# Designing an antibody Fv against a bacterial amino acid-binding protein

The target is an amino acid-binding protein from bacteria: MTEARLTLSLLPETLAVARLPAGAALPGWVDWSDPFVTVSRTRDELSVVCPEARVPAETRAERGWRGFKVEGPLDFALTGILARLAAPLAEAGISIFAISTYDTDYLLVRTGDLEAATSVLQRENTVRV

The starting Fv: VH: QVQLVESGGGLIQPGGSLRLSCAASGFTFSSYDMSWVRQAPGKGLEWVSVIDYKGNTYYADSVKGRFTISRDNSKNTLYLQMNSLRAEDTAVYYCAREEIYSYYLDYWGQGTLVTVSS VL: QSALTQPPSASGSPGQSVTISCTGTSSIVFDGDYVSWYQQHPGKAPKLMIYEVSKRPSGVPDRFSGSKSGNTASLTVSGLQAEDEADYYCSSINVETISQVFGGGTKLTVL

Backbone model:
Amino acid sequence: MTEARLTLSLLPETLAVARLPAGAALPGWVDWSDPFVTVSRTRDELSVVCPEARVPAETRAERGWRGFKVEGPLDFALTGILARLAAPLAEAGISIFAISTYDTDYLLVRTGDLEAATSVLQRENTVRV
Amino acid sequence: QVQLVESGGGLIQPGGSLRLSCAASGFTFSSYDMSWVRQAPGKGLEWVSVIDYKGNTYYADSVKGRFTISRDNSKNTLYLQMNSLRAEDTAVYYCAREEIYSYYLDYWGQGTLVTVSS
Amino acid sequence: QSALTQPPSASGSPGQSVTISCTGTSSIVFDGDYVSWYQQHPGKAPKLMIYEVSKRPSGVPDRFSGSKSGNTASLTVSGLQAEDEADYYCSSINVETISQVFGGGTKLTVL
């Protein structure tokens, strides 16, 4: 049984995950013209993922992330796409931050884990750096 | 049940250094953000620093570059290393526990006095 | 630096109600429900009395209540008792940086 290989592309930007209060307005430093911006509002938090350079030094954030885009679009009928990518990384002890969009998934790893993560993902997938 | 106990305060000359400790008990220390707040004699409360549960650190402008907050989760202890101390750093220093989503300080220690005087 | 302004003092007689105000100087400070109130007796640590504008922690009597309207938060102490004589600090956060901001404090005297 052979599953089709995925193609992953490394995003050029270093990203940060900012932690903001749920009641906060979207900060003025968030720029929708950037190539990668996500905003998630829940009852508990406002979470912003964007280029690290946008995030003020005093803003509470997890910094130093690099993103792999799963080349798509992905069919909603496909199952286990994220699990296929996350499981080998978890086995290698590599922490991830996962983001799903309508058309695809993104997996973020720490900048210091980038080389190891690329090697792990290349075992079963094509990785464009 | 929740207890926070500061120590390490004392009298120091300007330019000197002190390290404060805050011993925590009665809660899962590693799951909480922890703050230092100070109060100069006869004055109000002033936020100094916070360390989040992941170890990221943030500082008031008045102490940035001189103070370092840290934590040792294996000892349930919060620290504040204070370098290049100035007379205006004279205060009672409190450690406090920060609620994760609304950021209020629900438990405070008794405080430790730092006096910076020639 | 006080982005939150409180009156320096307030007073009332036993059994009366007293309201202490806390006014933000920037809408960023009050863009959410992050107002807290702390009571501090002389020589003691601050104690949380109100969080999220109007909520009371367990053990705080219901005669302490909080509210917010526009850029002003209020702490009301009803049925004033001698032990309520203390300093009271409002607090909020800068929602862009999540840094704590304290008001200058109000000394409440029970007459």

Every structure and binding effect here is a computational prediction, with no experimental measurement behind it.

## The heavy-chain loops and their neighbors

What happens when H:N56→D, H:Y58→G and L:G32→D are made together? The design is predicted to weaken binding greatly. (H: and L: mark the Fv's heavy and light chains, each numbered sequentially; unprefixed residues are the target's.)

In the baseline, CDR-H2's H:N56 hydrogen-bonds to E62, while H:Y58 rests against E58 and R60 and bonds to the A61 backbone. L:G32 only grazes G23. The mutant cannot be placed reliably. Setting aspartate beside a glutamate and deleting an aromatic ring are both plausible causes, but their effects cannot be separated.

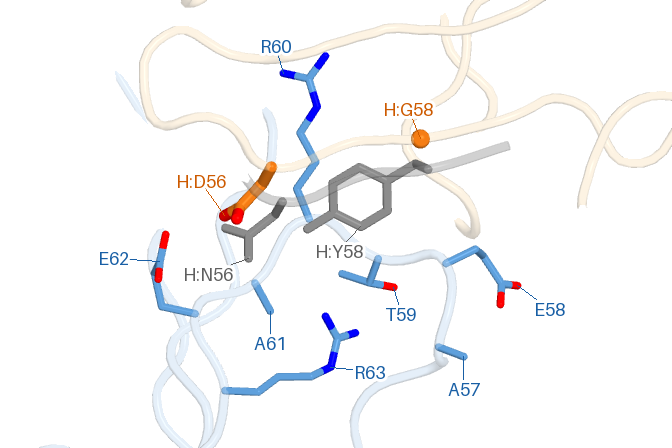
H:Y58→G and H:N56→D beside target residues A57 to R63, with old side chains gray, new ones orange and the target's blue. Here and below, any dashes link polar atoms that lie close in one sampled model; some don't hold up in repeat predictions, and the text doesn't count them.

How does H:Y101→R fare in CDR-H3? It is predicted to be very harmful. The tyrosine lies against D44, which might seem a natural partner for arginine, yet no dependable complex emerges. The contacts leave this unexplained, though a nearby acid is evidently no guarantee.

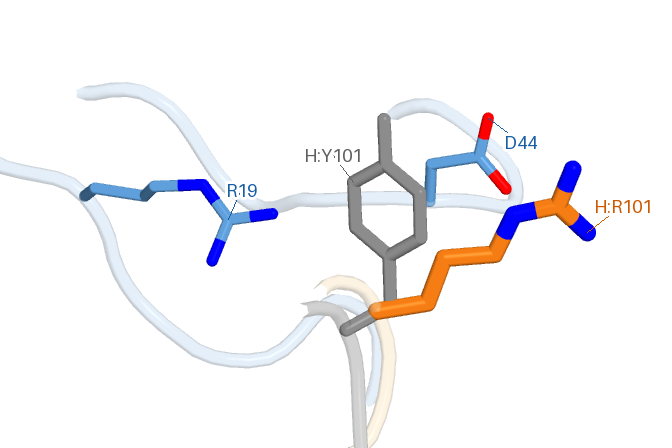
H:Y101→R with target R19 and D44.

What about H:E98→T, in the same loop? Predicted binding falls sharply. The glutamate forms a salt bridge with R60, which short, neutral threonine cannot reproduce. The binding mode becomes uncertain, suggesting that this charge pair helps anchor the Fv.

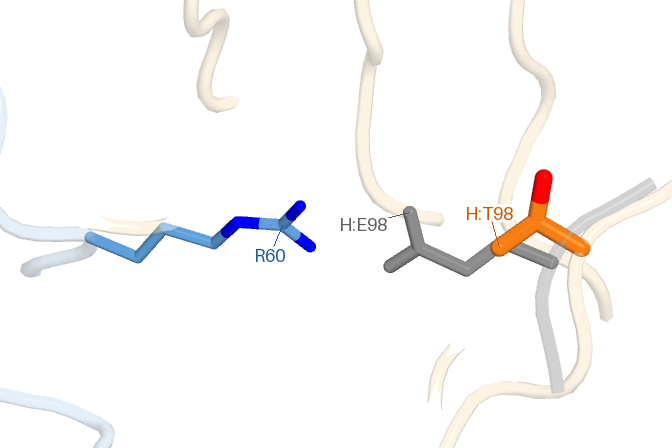
H:E98→T overlaid on the baseline pose, with target R60.

What comes of combining H:D33→V, H:E98→V and L:Y34→R? Together they are predicted to weaken binding severely. The valines remove the acids that pair with R60 and, in H:D33's case, with R19 too. L:Y34 normally covers P21 and G23. With no trustworthy structure, blame is hard to assign, although losing H:E98 has already been costly alone.

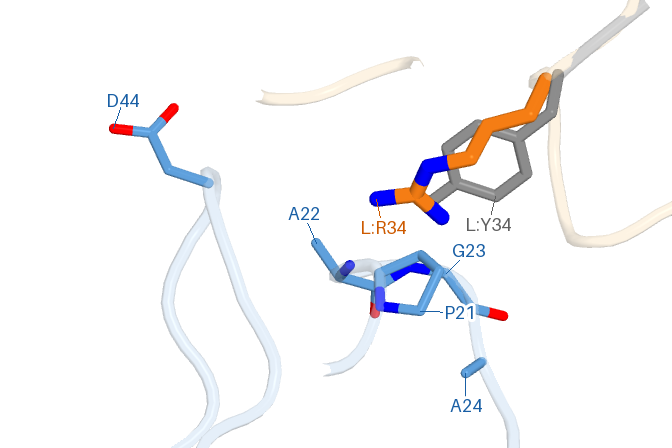
L:Y34→R overlaid on the baseline pose, with target P21 to A24 and D44.

And the charge swap H:E98→R? This is predicted to do serious harm, and the Fv finds no convincing position. A positive side chain replaces R60's negative partner, probably turning attraction into repulsion. Like the threonine result, this argues for an acid here.

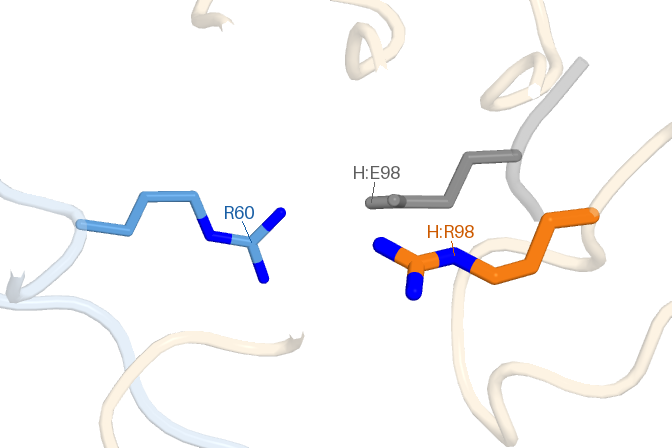
H:E98→R with target R60.

How do the conservative-looking H:Y58→W, L:T97→S and L:I98→V work together? The combination is predicted to be highly harmful. In CDR-L3, L:T97 touches E58, and L:I98 nestles against L20, P21 and R60. Each loses a carbon while H:Y58 grows bulkier. The modelled arrangement is unreliable, perhaps because several surfaces around E58 and R60 change shape at once.

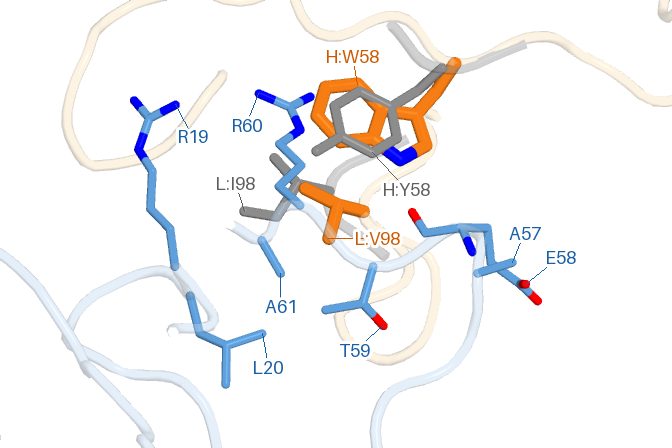
H:Y58→W and L:I98→V with target R19, L20 and A57 to A61.

Back in CDR-H3, what does H:Y103→K do? It is predicted to weaken binding drastically. The tyrosine sits against P21, a favorable pairing of aromatic ring and proline. Lysine offers no flat face and brings positive charge toward R19 and R60, either of which could explain why no clear pose remains.

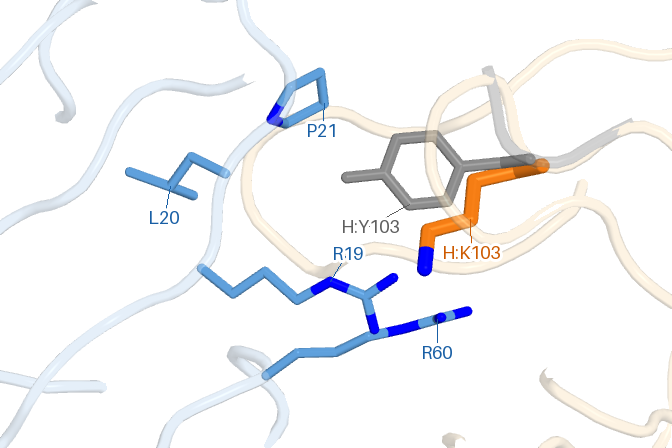
H:Y103→K overlaid on the baseline pose, with target R19 to P21 and R60.

## CDR-L1 and the tip of CDR-H2

What does L:Y34→R do by itself? It is predicted to be harmless, with no real gain, so the baseline stays. Tyrosine contacts P21 and G23 and hydrogen-bonds to the backbone of A22 and G23. Arginine gives up G23 but keeps the P21 contact and the A22 bond, apparently enough for this loop. That points toward the valines in the earlier triple mutant.

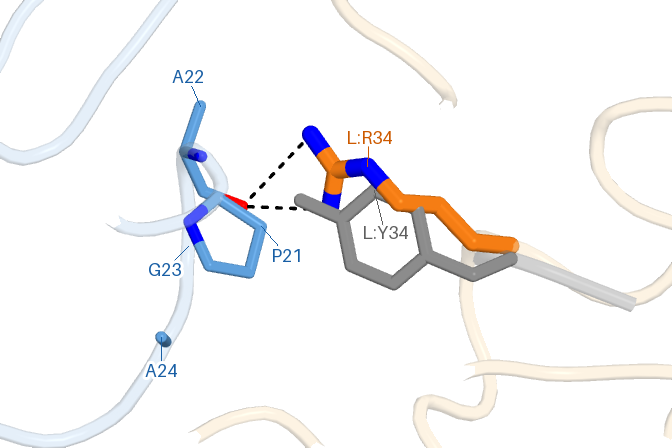
L:Y34→R with target P21 to A24.

How does the target respond to H:K54→N? The mutation is predicted to strengthen binding and enters the baseline. Lysine lies against E62 without forming a salt bridge, despite their opposite charges. Asparagine keeps that contact and adds a hydrogen bond, so a well-placed amide seems more useful here than an unpaired charge.

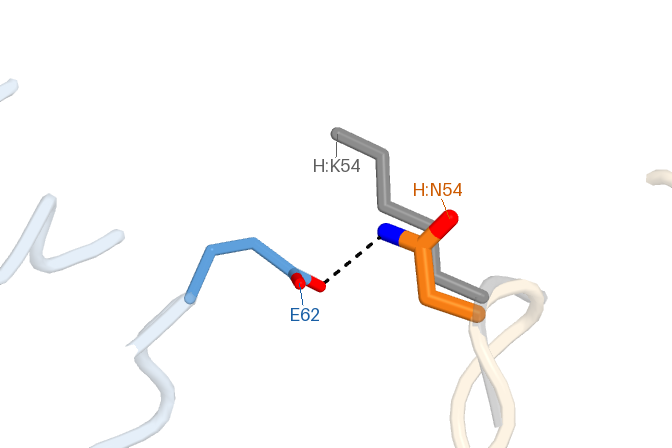
H:K54→N with target E62.

With that in place, what is the effect of L:D33→N? It is predicted to be helpful and is carried forward. Neither side chain at this CDR-L1 position touches the target consistently, so contacts do not explain the gain. Removing the charge might alter the loop's shape or the surrounding electrostatics.

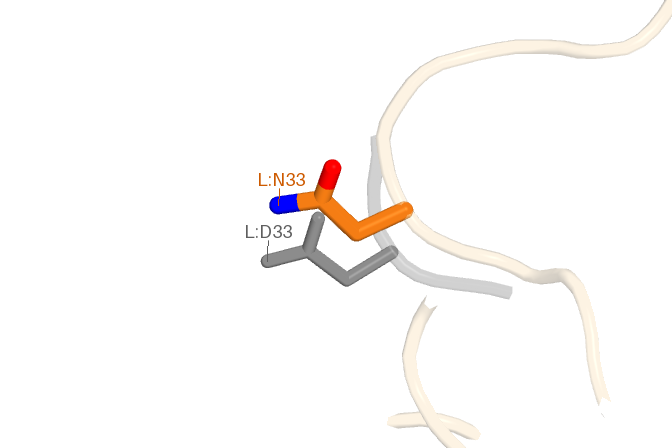
L:D33→N, with no target residue close enough to show.

## Around target R19 and R60

What about the heavy chain's aspartate of the same number, with H:D33→S? Predicted binding is far weaker than the baseline's. This CDR-H1 residue forms salt bridges with R19 and R60, which serine cannot do. The complex becomes poorly defined, suggesting that this baseline relies on those bridges.

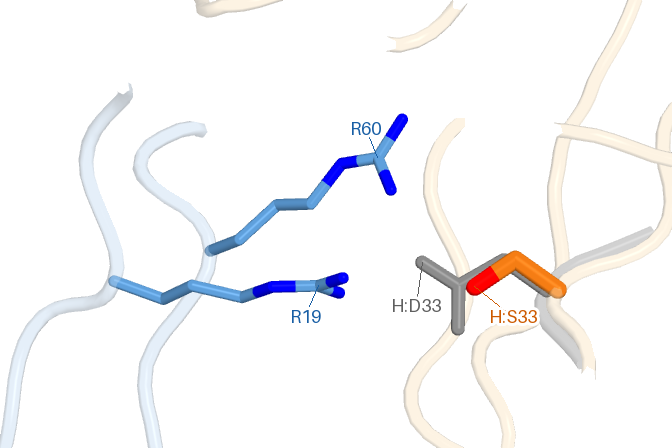
H:D33→S overlaid on the baseline pose, with target R19 and R60.

Where do H:D33→T, H:Y58→S and L:Y34→F lead? The design is predicted to be very harmful to binding and yields no credible pose. It removes the H:D33 charge, the H:Y58 ring beside E58 and R60, and the L:Y34 hydroxyl that can bond to the target's backbone. Any of these losses could contribute.

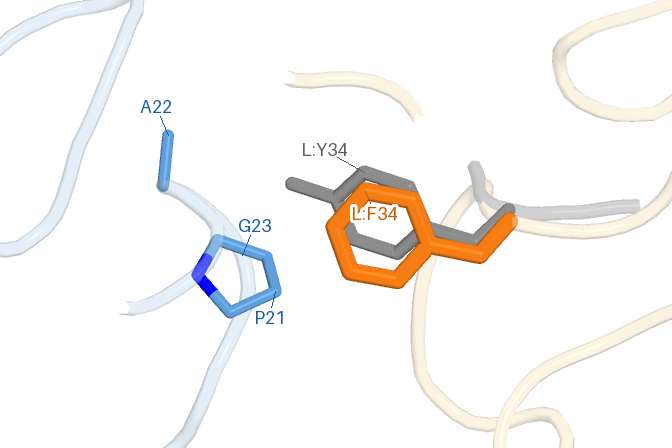
L:Y34→F overlaid on the baseline pose, with target P21 to G23.

How does H:Y58→W do alone? It is predicted to weaken binding. Tryptophan still meets E58 and R60 and adds T59, but its backbone hydrogen bond goes to A57 instead of A61. Extra surface apparently does not make up for tyrosine's particular geometry.

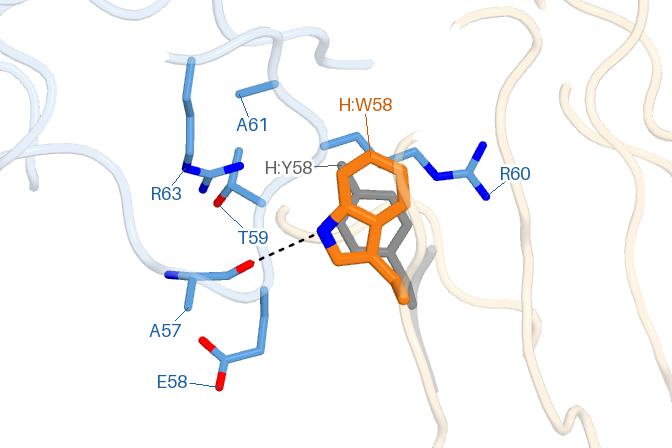
H:Y58→W with target A57 to A61 and R63.

What happens in CDR-L3 with L:I98→Y? The predicted effect is harmful. In the current baseline, isoleucine touches R19, P21 and R60, and its backbone hydrogen-bonds to R60. Tyrosine contacts only L20. Although H:Y103 gains a contact with R60, L:I93 loses P21 and L:V95 loses A24, as though the larger ring pushes the loop out of place.

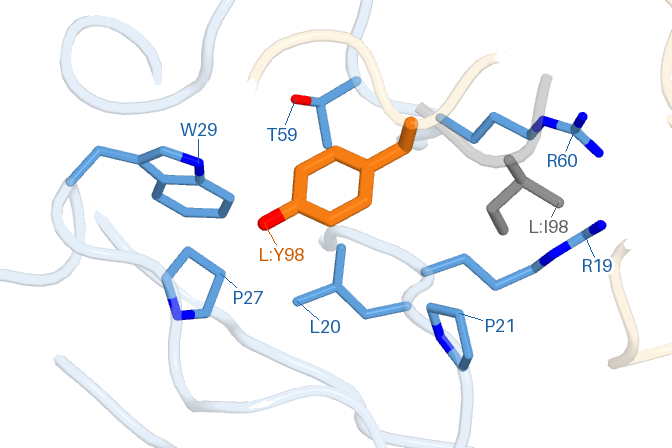
L:I98→Y with target R19 to P21, P27, W29, T59 and R60.

What if the mutation is H:D33→E, which keeps the charge? Binding is predicted to weaken, though less than with serine. The salt bridges to R19 and R60 both survive, so the contacts give no clear cause. The longer side chain may simply fit less comfortably.

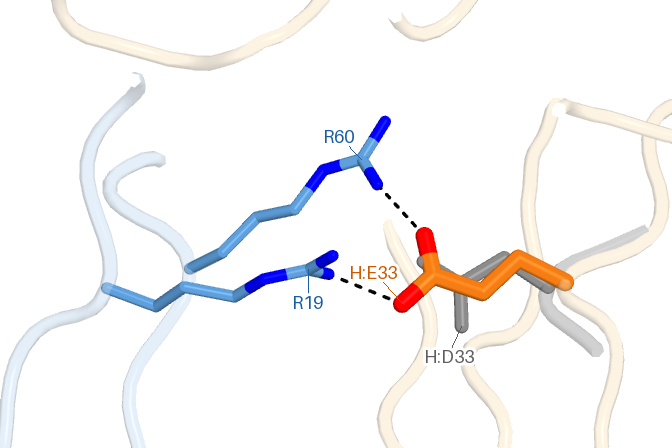
H:D33→E with target R19 and R60.

How does H:D33→S behave alongside L:D31→Q and L:S99→H? This design is predicted to strengthen binding, and all three mutations join the baseline. H:S33 gives up the salt bridges and just brushes R60, while the faint contact at L:31 shifts from G23 to A25. Where L:S99 made no lasting contact, histidine lies against E58 and R60 and hydrogen-bonds to the E58 backbone.

The neighbors adjust too. H:Y58 trades E58 for T59, H:Y101 takes over the backbone bond to R19 from H:I100, and L:V95 reaches L20. H:N54 stops packing against E62 but keeps its hydrogen bond. Since H:D33→S alone is so costly, the light-chain changes appear to compensate. Histidine is the likelier contributor, but neither is tested separately.

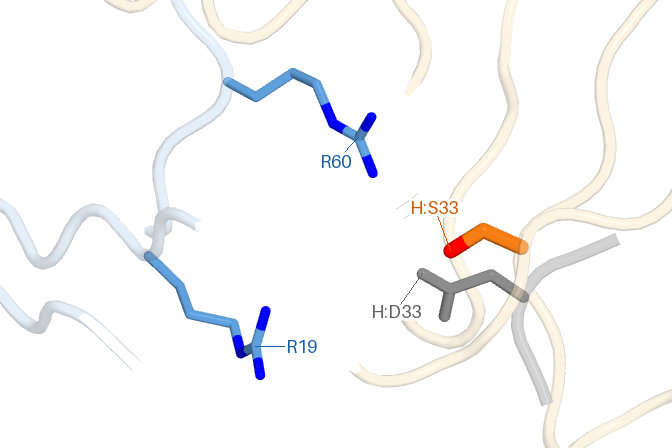
H:D33→S with target R19 and R60.

What does H:Y58→W do on this baseline? It is predicted to weaken binding greatly, more than on the previous one. Tyrosine now rests on T59 and R60 and still bonds to the A61 backbone, whereas tryptophan leaves the pose unresolved. The rearranged interface may have less room for a bigger ring.

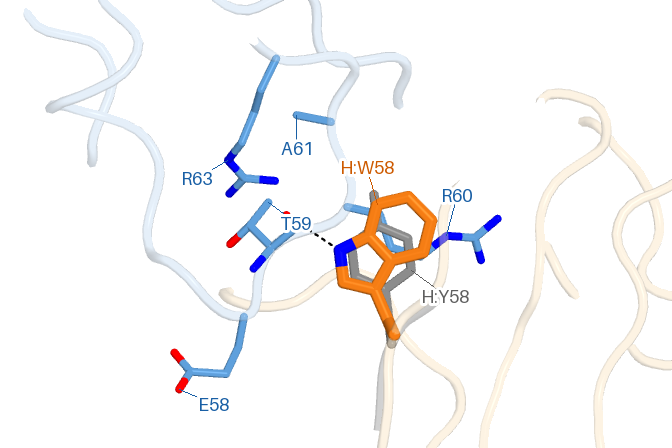
H:Y58→W with target E58 to A61 and R63.

## The interface as a whole

The best design carries H:D33→S, H:K54→N, L:D31→Q, L:D33→N and L:S99→H. It has a confidently modelled interface and is predicted to bind far better than the starting Fv.

Its sequence: VH: QVQLVESGGGLIQPGGSLRLSCAASGFTFSSYSMSWVRQAPGKGLEWVSVIDYNGNTYYADSVKGRFTISRDNSKNTLYLQMNSLRAEDTAVYYCAREEIYSYYLDYWGQGTLVTVSS VL: QSALTQPPSASGSPGQSVTISCTGTSSIVFQGNYVSWYQQHPGKAPKLMIYEVSKRPSGVPDRFSGSKSGNTASLTVSGLQAEDEADYYCSSINVETIHQVFGGGTKLTVL

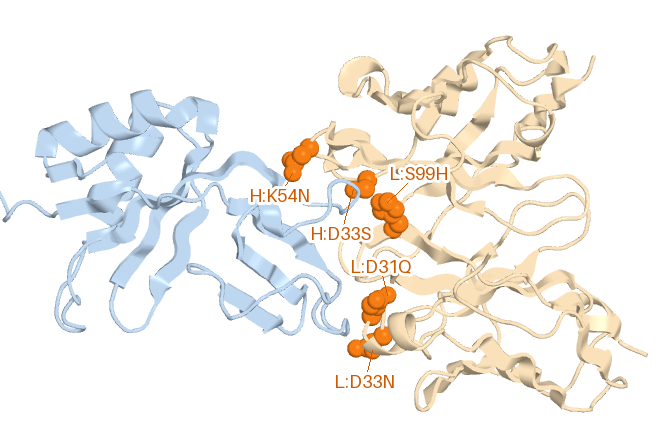
The final complex, with the target pale blue, the binder pale orange and side chains that differ from the start as orange spheres.

The predictions favor a binder built around R60, with an acid at H:98 to pair with it, tyrosine at H:58 reaching the A61 backbone, and compact, hydrophobic isoleucine at L:98. They also favor amides at H:54 and H:56 to hydrogen-bond with E62, and tyrosines at H:101 and H:103 beside R19 and P21. L:34 accepts tyrosine or arginine, and L:33 does better as asparagine despite making no steady contact.

H:33 depends on context. Aspartate is preferred among the single changes tried, but serine works in the company of L:Q31 and L:H99, with the histidine engaging E58 and R60.

The predictions argue against removing or reversing the H:E98 charge, replacing the CDR-H3 tyrosines at H:101 and H:103 with basic residues, and enlarging H:Y58 or L:I98.